# Fitting a minibinder to the helices of an ArsR/SmtB regulator

How can a small protein cover a strip of greasy side chains while accommodating the charges around it? That is the problem posed by this largely helical site on a metalloregulator ArsR/SmtB family transcription factor from Gemmatimonadota.

Target sequence: MKKISRVFKALSDDTRLTIMGLVFRHGHLCVCETERILGISQSKASRHLRYLRDSGVLEDEREGLIINYRLPRDQNDELSTILAMLRELLAGRPIPDSGSVLVQMRAEREAA

Starting minibinder, 89 residues: DEFNAEELADLGDLPDDPEDREIVLSMGLLFLEAMESGDKRAMRRAAARLREAQKRSSMSPEEFLIAVFKVYNRLADREERRRRRRRRR

This is the structural model for those sequences.
């Protein structure tokens, strides 16, 4: 993770907070899942995920042809505290239908 | 740190409600002090107060977080500029 000011800048956006809520709930997201759930373009979804990654809030991991974004495996104390705080404040604000959409999309990928 | 009119204008999208504005500014300052102290417990205390502060406000969790983080970022940038000027003196 870079400087904590970069973390706070990355989190100063409604879309990126929604992405964080989804990651807390589902463990990880790829660009297409983010696009589908949030109803935004692929380019916007990609930019938001990369911004969160570049700030140190998320890290990317390749899984076959898919790039998944997840919480960092190594977190310093400040980042860990901030992520815990976000998880608590965002817990009651899920995007409706995100769970069923993700189950469907991930099932389709596994069957192929 | 007290804010003059120019500094308040630089803080961006502050809430219109005076109480919400005061809460957001107070939390931004609290996070700034916690970060600058390097004290891990100060950061935990600031985070714990954030939940209580959001409940006192009329803002949703997302709106509140964004407002506080934006204020923090502006305060942190201003403090860094002030430190650079003091070092040059």
């Amino acid at each position: 993770m870079k400087k904590i000011s970069r973390v706070f800048k990355a989190l100063s956006d409604d879309t990126r907070l929604t992405i964080m809520g989804l990651v807390f709930r589902h463990g990880h997201l790829c660009v297409c899942e983010t696009e589908r759930i949030l109803g935004i373009s692929q380019s916007k979804a990609s930019r938001h995920l990369r911004y969160l990654r570049d700030s140190g809030v998320l890290e990317d991991e390749r899984e076959g042809l898919i790039i998944n974004y997840r919480l960092p495996r190594d977190q310093n104390d400040e980042l860990s505290t901030i992520l815990a705080m976000l998880r608590e404040l965002l817990a009651g604000r899920p995007i409706p239908d995100s769970g069923s959409v993700l189950v469907q999309m991930r099932a389709e990928r596994e069957a192929a | 740190d007290e804010f003059n009119a120019e500094e308040l204008a630089d803080l961006g999208d502050l809430p219109d409600d005076p109480e919400d504005r005061e809460i957001v500014l107070s939390m931004g300052l609290l996070f700034l002090e916690a970060m600058e102290s390097g004290d891990k417990r100060a950061m935990r205390r600031a985070a714990a107060r954030l939940r209580e502060a959001q409940k006192r406000s009329s803002m949703s969790p997302e709106e509140f977080l964004i407002a506080v983080f934006k204020v923090y970022n502006r305060l942190a940038d201003r403090e860094e500029r002030r430190r650079r000027r003091r070092r040059r003196r």

All structures and binding outcomes here are computed predictions, not measurements. Each variant is built on and compared with the template, the best design so far. Replacements are always in the binder.

## Helix 3 and the hydrophobic center

Problem: Binder Lys40, in helix 3, forms a salt bridge with target Asp77. How would Lys40→Met change engagement with the target?

Solution: It strengthens predicted engagement, and Met40 enters the template. Methionine lies against target Asp77 and Glu78, suggesting that broader packing outweighs the salt bridge here.

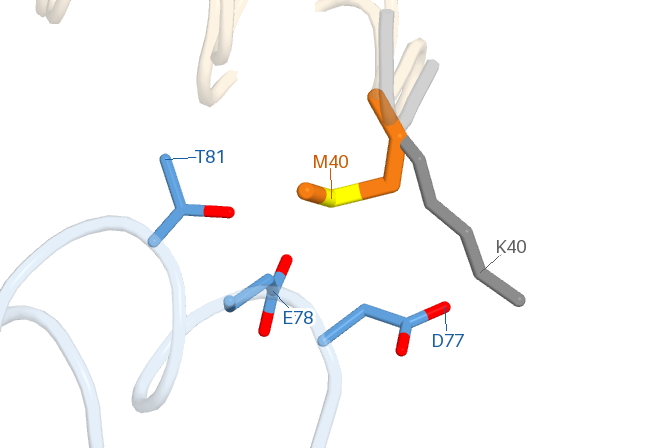
Lys40→Met, with the old side chain gray, the new one orange, and target Asp77, Glu78 and Thr81 blue. In every panel, a dashed line is a polar contact in that particular model; only those that persist from model to model count as bonds in the text.

Problem: Binder Leu65, in helix 4, nestles among target Leu17, Leu86, Leu89 and Leu90. Does Leu65→Met reduce binding?

Solution: Yes, predicted binding falls sharply. Methionine loses target Leu90, and its flexible, unbranched chain probably fits this leucine cluster less snugly.

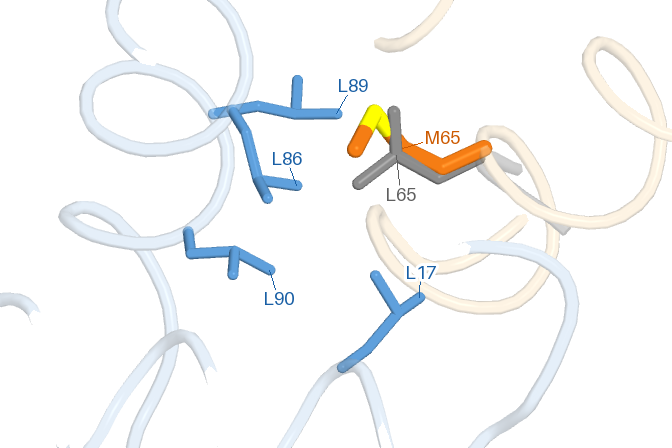
Leu65→Met among target Leu17, Leu86, Leu89 and Leu90.

Problem: Binder Phe31, in helix 2, rests on target Phe8 and Met85. Imagine the template with only Phe31→Glu. How would its affinity compare?

Solution: Predicted affinity is much lower. Glutamate only grazes those residues, and nearby contacts shift. Placing a charge against this nonpolar patch is probably costly.

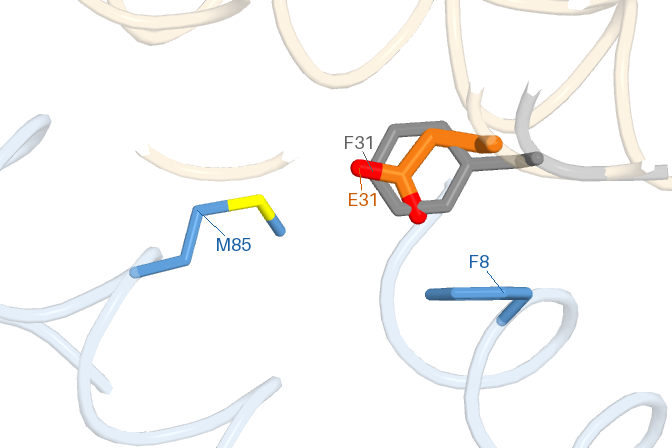
Phe31→Glu beside target Phe8 and Met85.

Problem: Binder Phe31 meets target Phe8 and Met85, while Glu62, in helix 4, touches target Leu17 and Leu90 and pairs with Arg93. How would Phe31→Val/Glu62→Leu change engagement?

Solution: It greatly weakens modelled engagement. Val31 retains only target Phe8, and Leu62 only target Leu17. Reduced packing and the missing salt bridge could both contribute, but this variant cannot separate them.

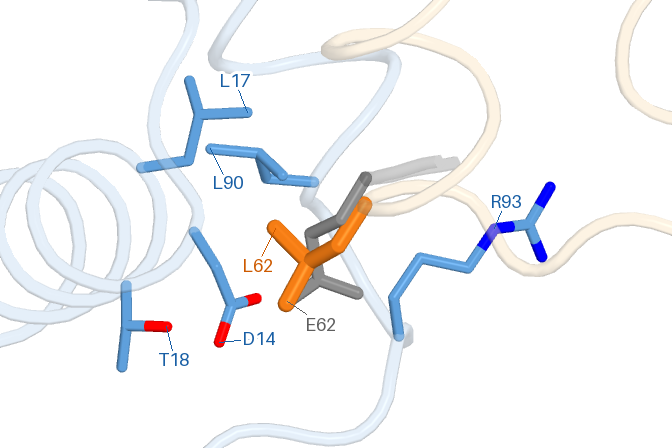
Glu62→Leu near target Leu17, Leu90 and Arg93.

## The middle of helix 4

Problem: Binder Phe69 sits against target Phe8, Leu11 and Met85. Does Phe69→Leu reduce binding?

Solution: Yes, predicted binding drops. Leucine trades target Met85 for Ser12, and binder Leu50 and Leu65 lose some packing. The larger ring seems better able to span the target's helices.

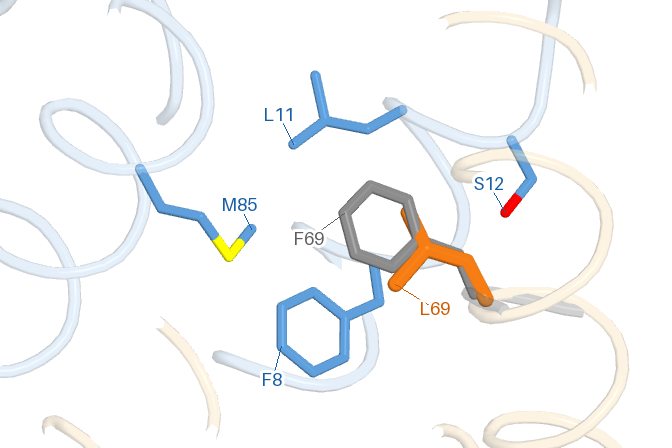
Phe69→Leu with target Phe8, Leu11, Ser12 and Met85.

Problem: Binder Lys70 just brushes Ser12 in a target loop. Imagine Lys70→Arg as the only difference. How would affinity compare?

Solution: Computed affinity is comparable, and the template stays. Arginine also only skims target Ser12, so exchanging positive side chains apparently alters little.

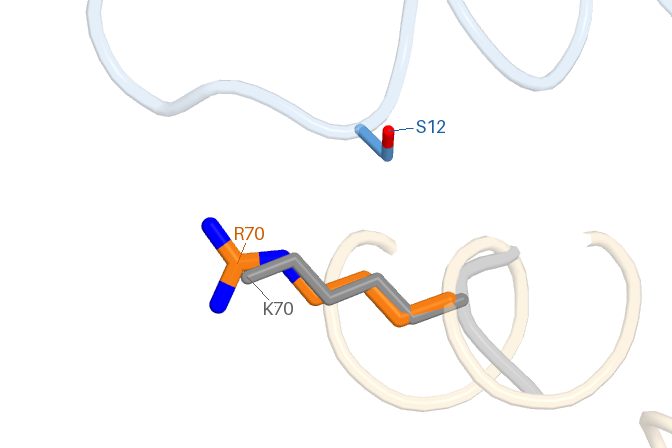
Lys70→Arg beside target Ser12.

## The polar borders

Problem: Binder Met35, in helix 2, leans on target Ile4. How would Met35→His change engagement?

Solution: It greatly strengthens predicted engagement, and His35 joins Met40 in the template. Histidine keeps target Ile4 and hydrogen-bonds to Glu78, plausibly suiting a spot where nonpolar and acidic surfaces meet. Other contacts shift too: binder Tyr72 gains target Ile4 and Ser5, while polar links to target Ser12 and Lys9 disappear.

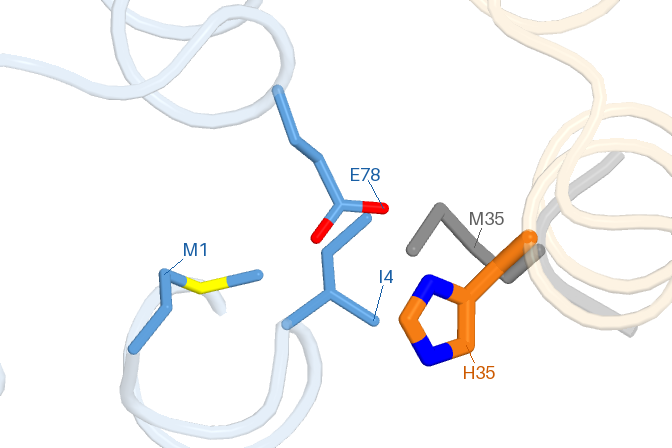
Met35→His with target Met1, Ile4 and Glu78.

Problem: Binder Glu62 contacts target Leu17 and Leu90 and makes a salt bridge with Arg93. Does Glu62→Ile reduce binding?

Solution: No, predicted binding holds, though the template keeps glutamate. Isoleucine touches the same target residues plus Asp14, so packing may compensate for the lost charge pair.

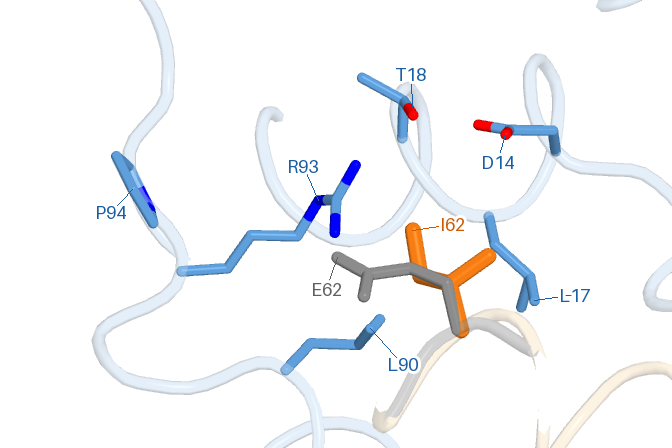
Glu62→Ile near target Asp14, Leu17, Leu90 and Arg93.

Problem: Binder Lys70 now rests against target Ser12. Imagine this template with only Lys70→Arg. How would its affinity compare?

Solution: Expected affinity is roughly unchanged, and lysine stays. Arginine hydrogen-bonds to the backbone of target Ser12, perhaps gaining little over bonding to water.

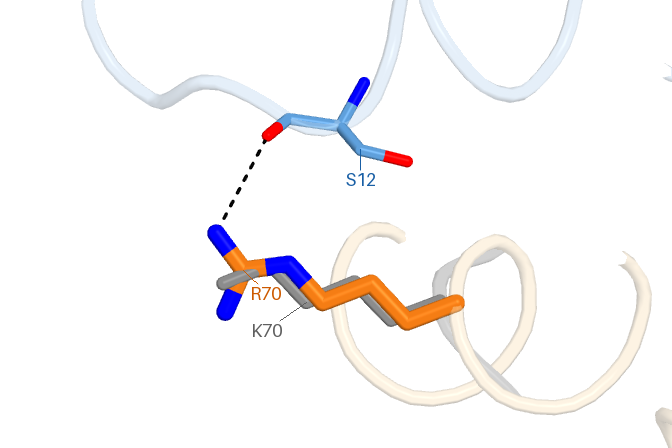
Lys70→Arg next to target Ser12.

## Across the nonpolar face

Problem: Binder Met43, in helix 3, contacts target Ile4 and Glu78, while binder Pro61, in helix 4, grazes target Leu89. How would Met43→His/Pro61→Trp change engagement?

Solution: It severely weakens predicted engagement. The complex cannot be modelled reliably, so no contacts explain the loss or single out either replacement.

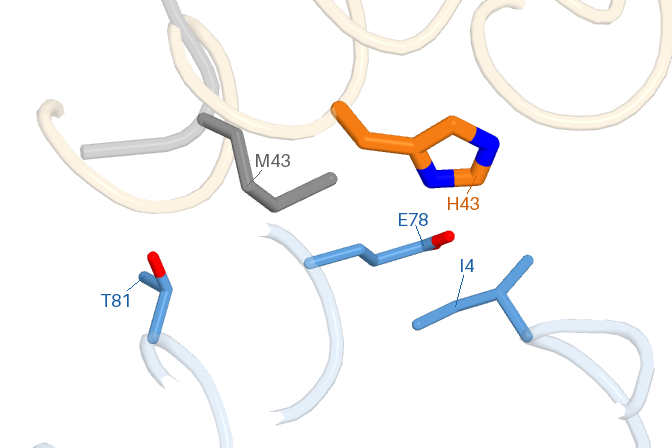
Met43→His with target Ile4, Glu78 and Thr81.

Problem: In this template, binder Phe31 lies against target Met85. Does Phe31→Leu reduce binding?

Solution: No, modelled binding holds, and the template is unchanged. Leucine contacts target Phe8 instead, suggesting that a sizable nonpolar side chain can serve here without being aromatic.

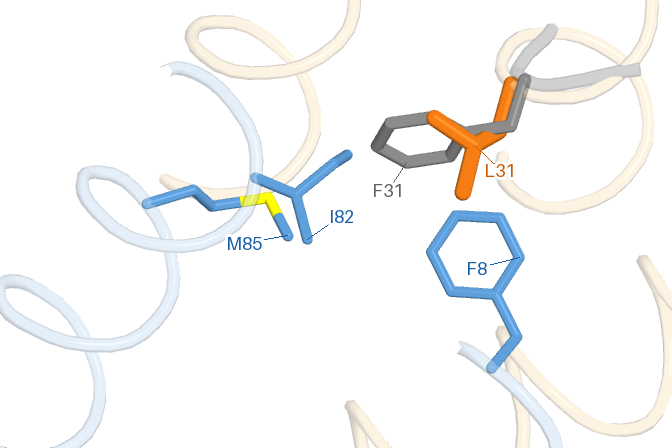
Phe31→Leu near target Phe8, Ile82 and Met85.

Problem: Binder Tyr72, in helix 4, covers target Ile4, Ser5 and Phe8. Imagine changing only Tyr72→Trp. How would affinity compare?

Solution: Predicted affinity is far lower. Tryptophan keeps target Ile4 and Phe8 but loses Ser5. Its wider ring may fit poorly, although this small contact change hardly explains so large a drop.

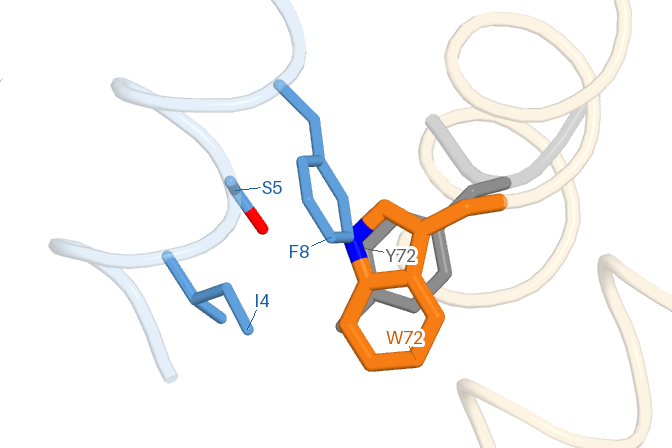
Tyr72→Trp with target Ile4, Ser5 and Phe8.

Problem: Binder Leu50, in helix 3, touches target Met85 and Leu89. How would Leu50→Tyr change engagement?

Solution: It markedly weakens computed engagement. Tyrosine keeps both partners, but binder Arg51 loses target Leu89, and binder Leu65 loses target Leu86 and Leu90. The extra bulk probably disrupts its neighbors' packing.

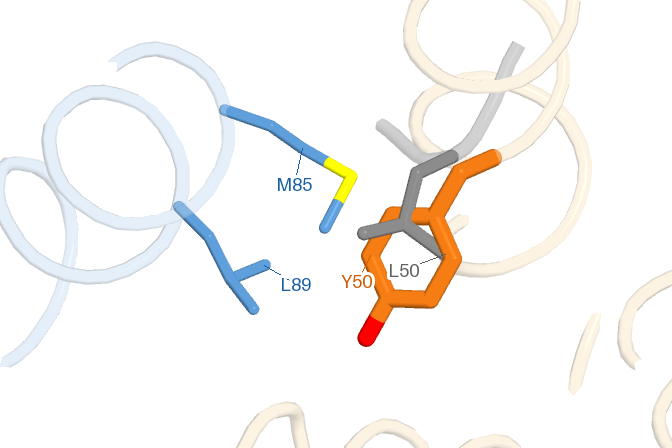
Leu50→Tyr beside target Met85 and Leu89.

## Around the target's first helix

Problem: The binder's own Asp77, in helix 4, has no lasting contact with the target. Does Asp77→Leu reduce binding?

Solution: No, predicted binding holds, and aspartate stays. Leucine finds no regular partner either, which likely explains the indifference.

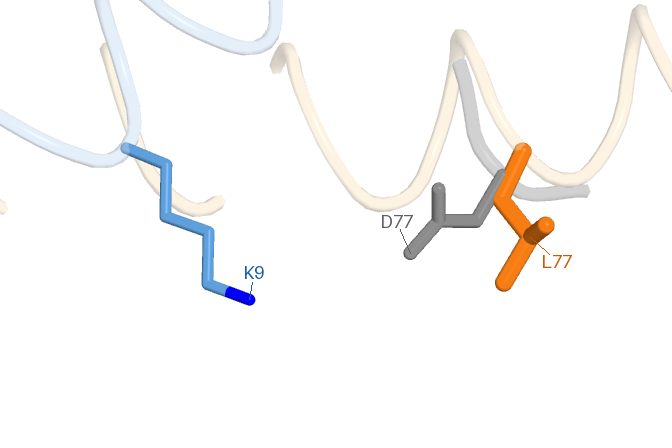
Binder Asp77→Leu with target Lys9.

Problem: Binder Phe31 rests on target Met85. Imagine a variant differing only by Phe31→Ile. How would its affinity compare?

Solution: Modelled affinity is comparable, so phenylalanine remains. Like leucine, isoleucine shifts to target Phe8 and apparently supplies enough nonpolar bulk.

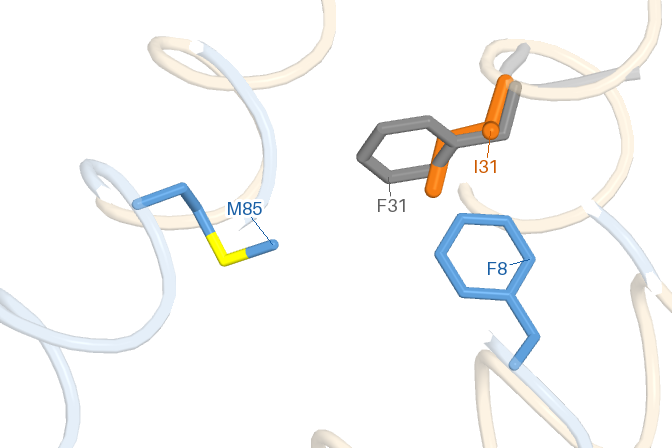
Phe31→Ile beside target Phe8 and Met85.

Problem: Binder Phe31 touches target Met85, and binder Asn73, in helix 4, touches target Lys9. How would Phe31→Ser/Asn73→Val change engagement?

Solution: It greatly weakens predicted engagement. Ser31 makes no stable contact, while Val73 meets target Phe8 and Lys9. Losing nonpolar bulk at position 31 is a plausible cause, but neither replacement is tested alone.

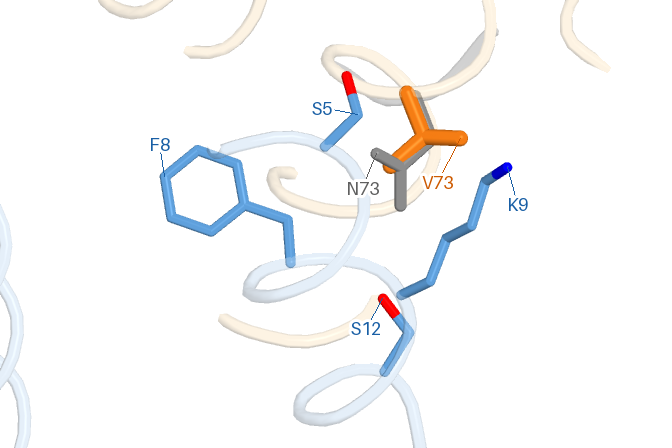
Asn73→Val near target Ser5, Phe8, Lys9 and Ser12.

## Along helix 3

Problem: Binder Met43 contacts target Ile4 and Glu78, while binder Arg51 touches target Leu89 and forms a salt bridge with Glu88. Does Met43→Phe/Arg51→Ile reduce binding?

Solution: No, it increases predicted binding, and both replacements enter the template. Phe43 adds target Thr81 and Ile82. Ile51 gives up the salt bridge but lies against target Met85, Glu88 and Leu89. Wider nonpolar coverage probably helps, though the credit belongs to the pair.

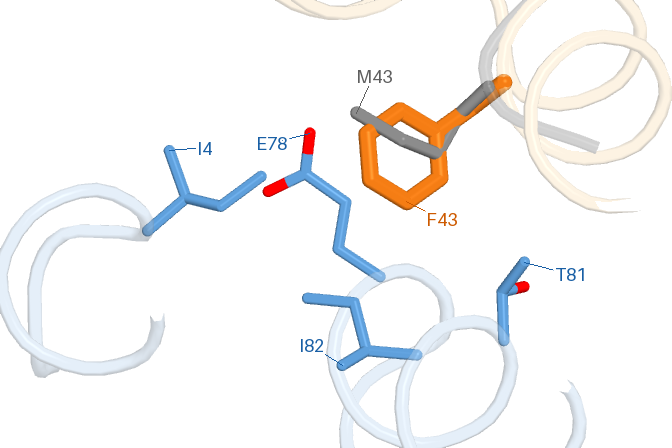
Met43→Phe among target Ile4, Glu78, Thr81 and Ile82.

Problem: Binder Met40 lies along target Asp77 and Glu78. Imagine the template with only Met40→His. How would its affinity compare?

Solution: Predicted affinity is roughly unchanged, and methionine stays. His40 keeps only target Asp77, but binder His35 gains packing against target Glu78, and binder Asn73 hydrogen-bonds to the backbone of target Ser5. These shifts may balance out.

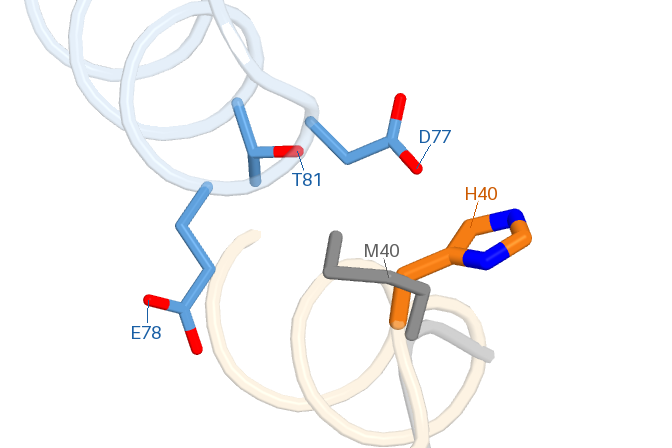
Met40→His with target Asp77, Glu78 and Thr81.

## The whole interface

The best design carries Met35→His/Lys40→Met/Met43→Phe/Arg51→Ile. It is predicted to bind far better than the starting design, with a confidently modelled interface.

Final sequence: DEFNAEELADLGDLPDDPEDREIVLSMGLLFLEAHESGDMRAFRRAAARLIEAQKRSSMSPEEFLIAVFKVYNRLADREERRRRRRRRR

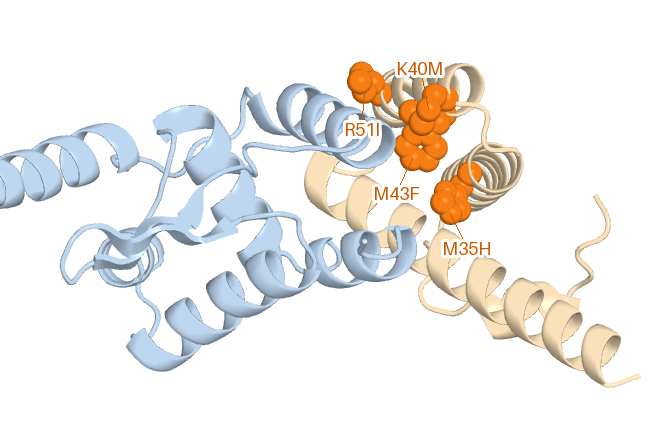
The final complex, with the target pale blue, the binder pale orange, and side chains that differ from the start as orange spheres.

What does this target want from a binder? The predictions favor a closely fitted hydrophobic center: binder Leu50 against target Met85, Leu65 in the target's leucine cluster, and Phe69 and Tyr72 around target Phe8. Binder position 31 appears to need a sizable nonpolar side chain, with phenylalanine, leucine and isoleucine faring alike.

Near target Asp77 and Glu78, the predictions favor binder His35, which both packs and hydrogen-bonds, and methionine or histidine at 40. They also favor Phe43 and Ile51 together along helix 3. Salt bridges seem negotiable where packing replaces them, and binder positions 62, 70 and 77 tolerate isoleucine, arginine and leucine, respectively, without gain.

The predictions argue against glutamate at binder position 31, and less certainly against small residues there or histidine at 43 and tryptophan at 61, which appear only in paired replacements. They also disfavor reshaping the center with tyrosine at 50, methionine at 65, leucine at 69 or tryptophan at 72, where being hydrophobic is apparently not enough and shape matters too.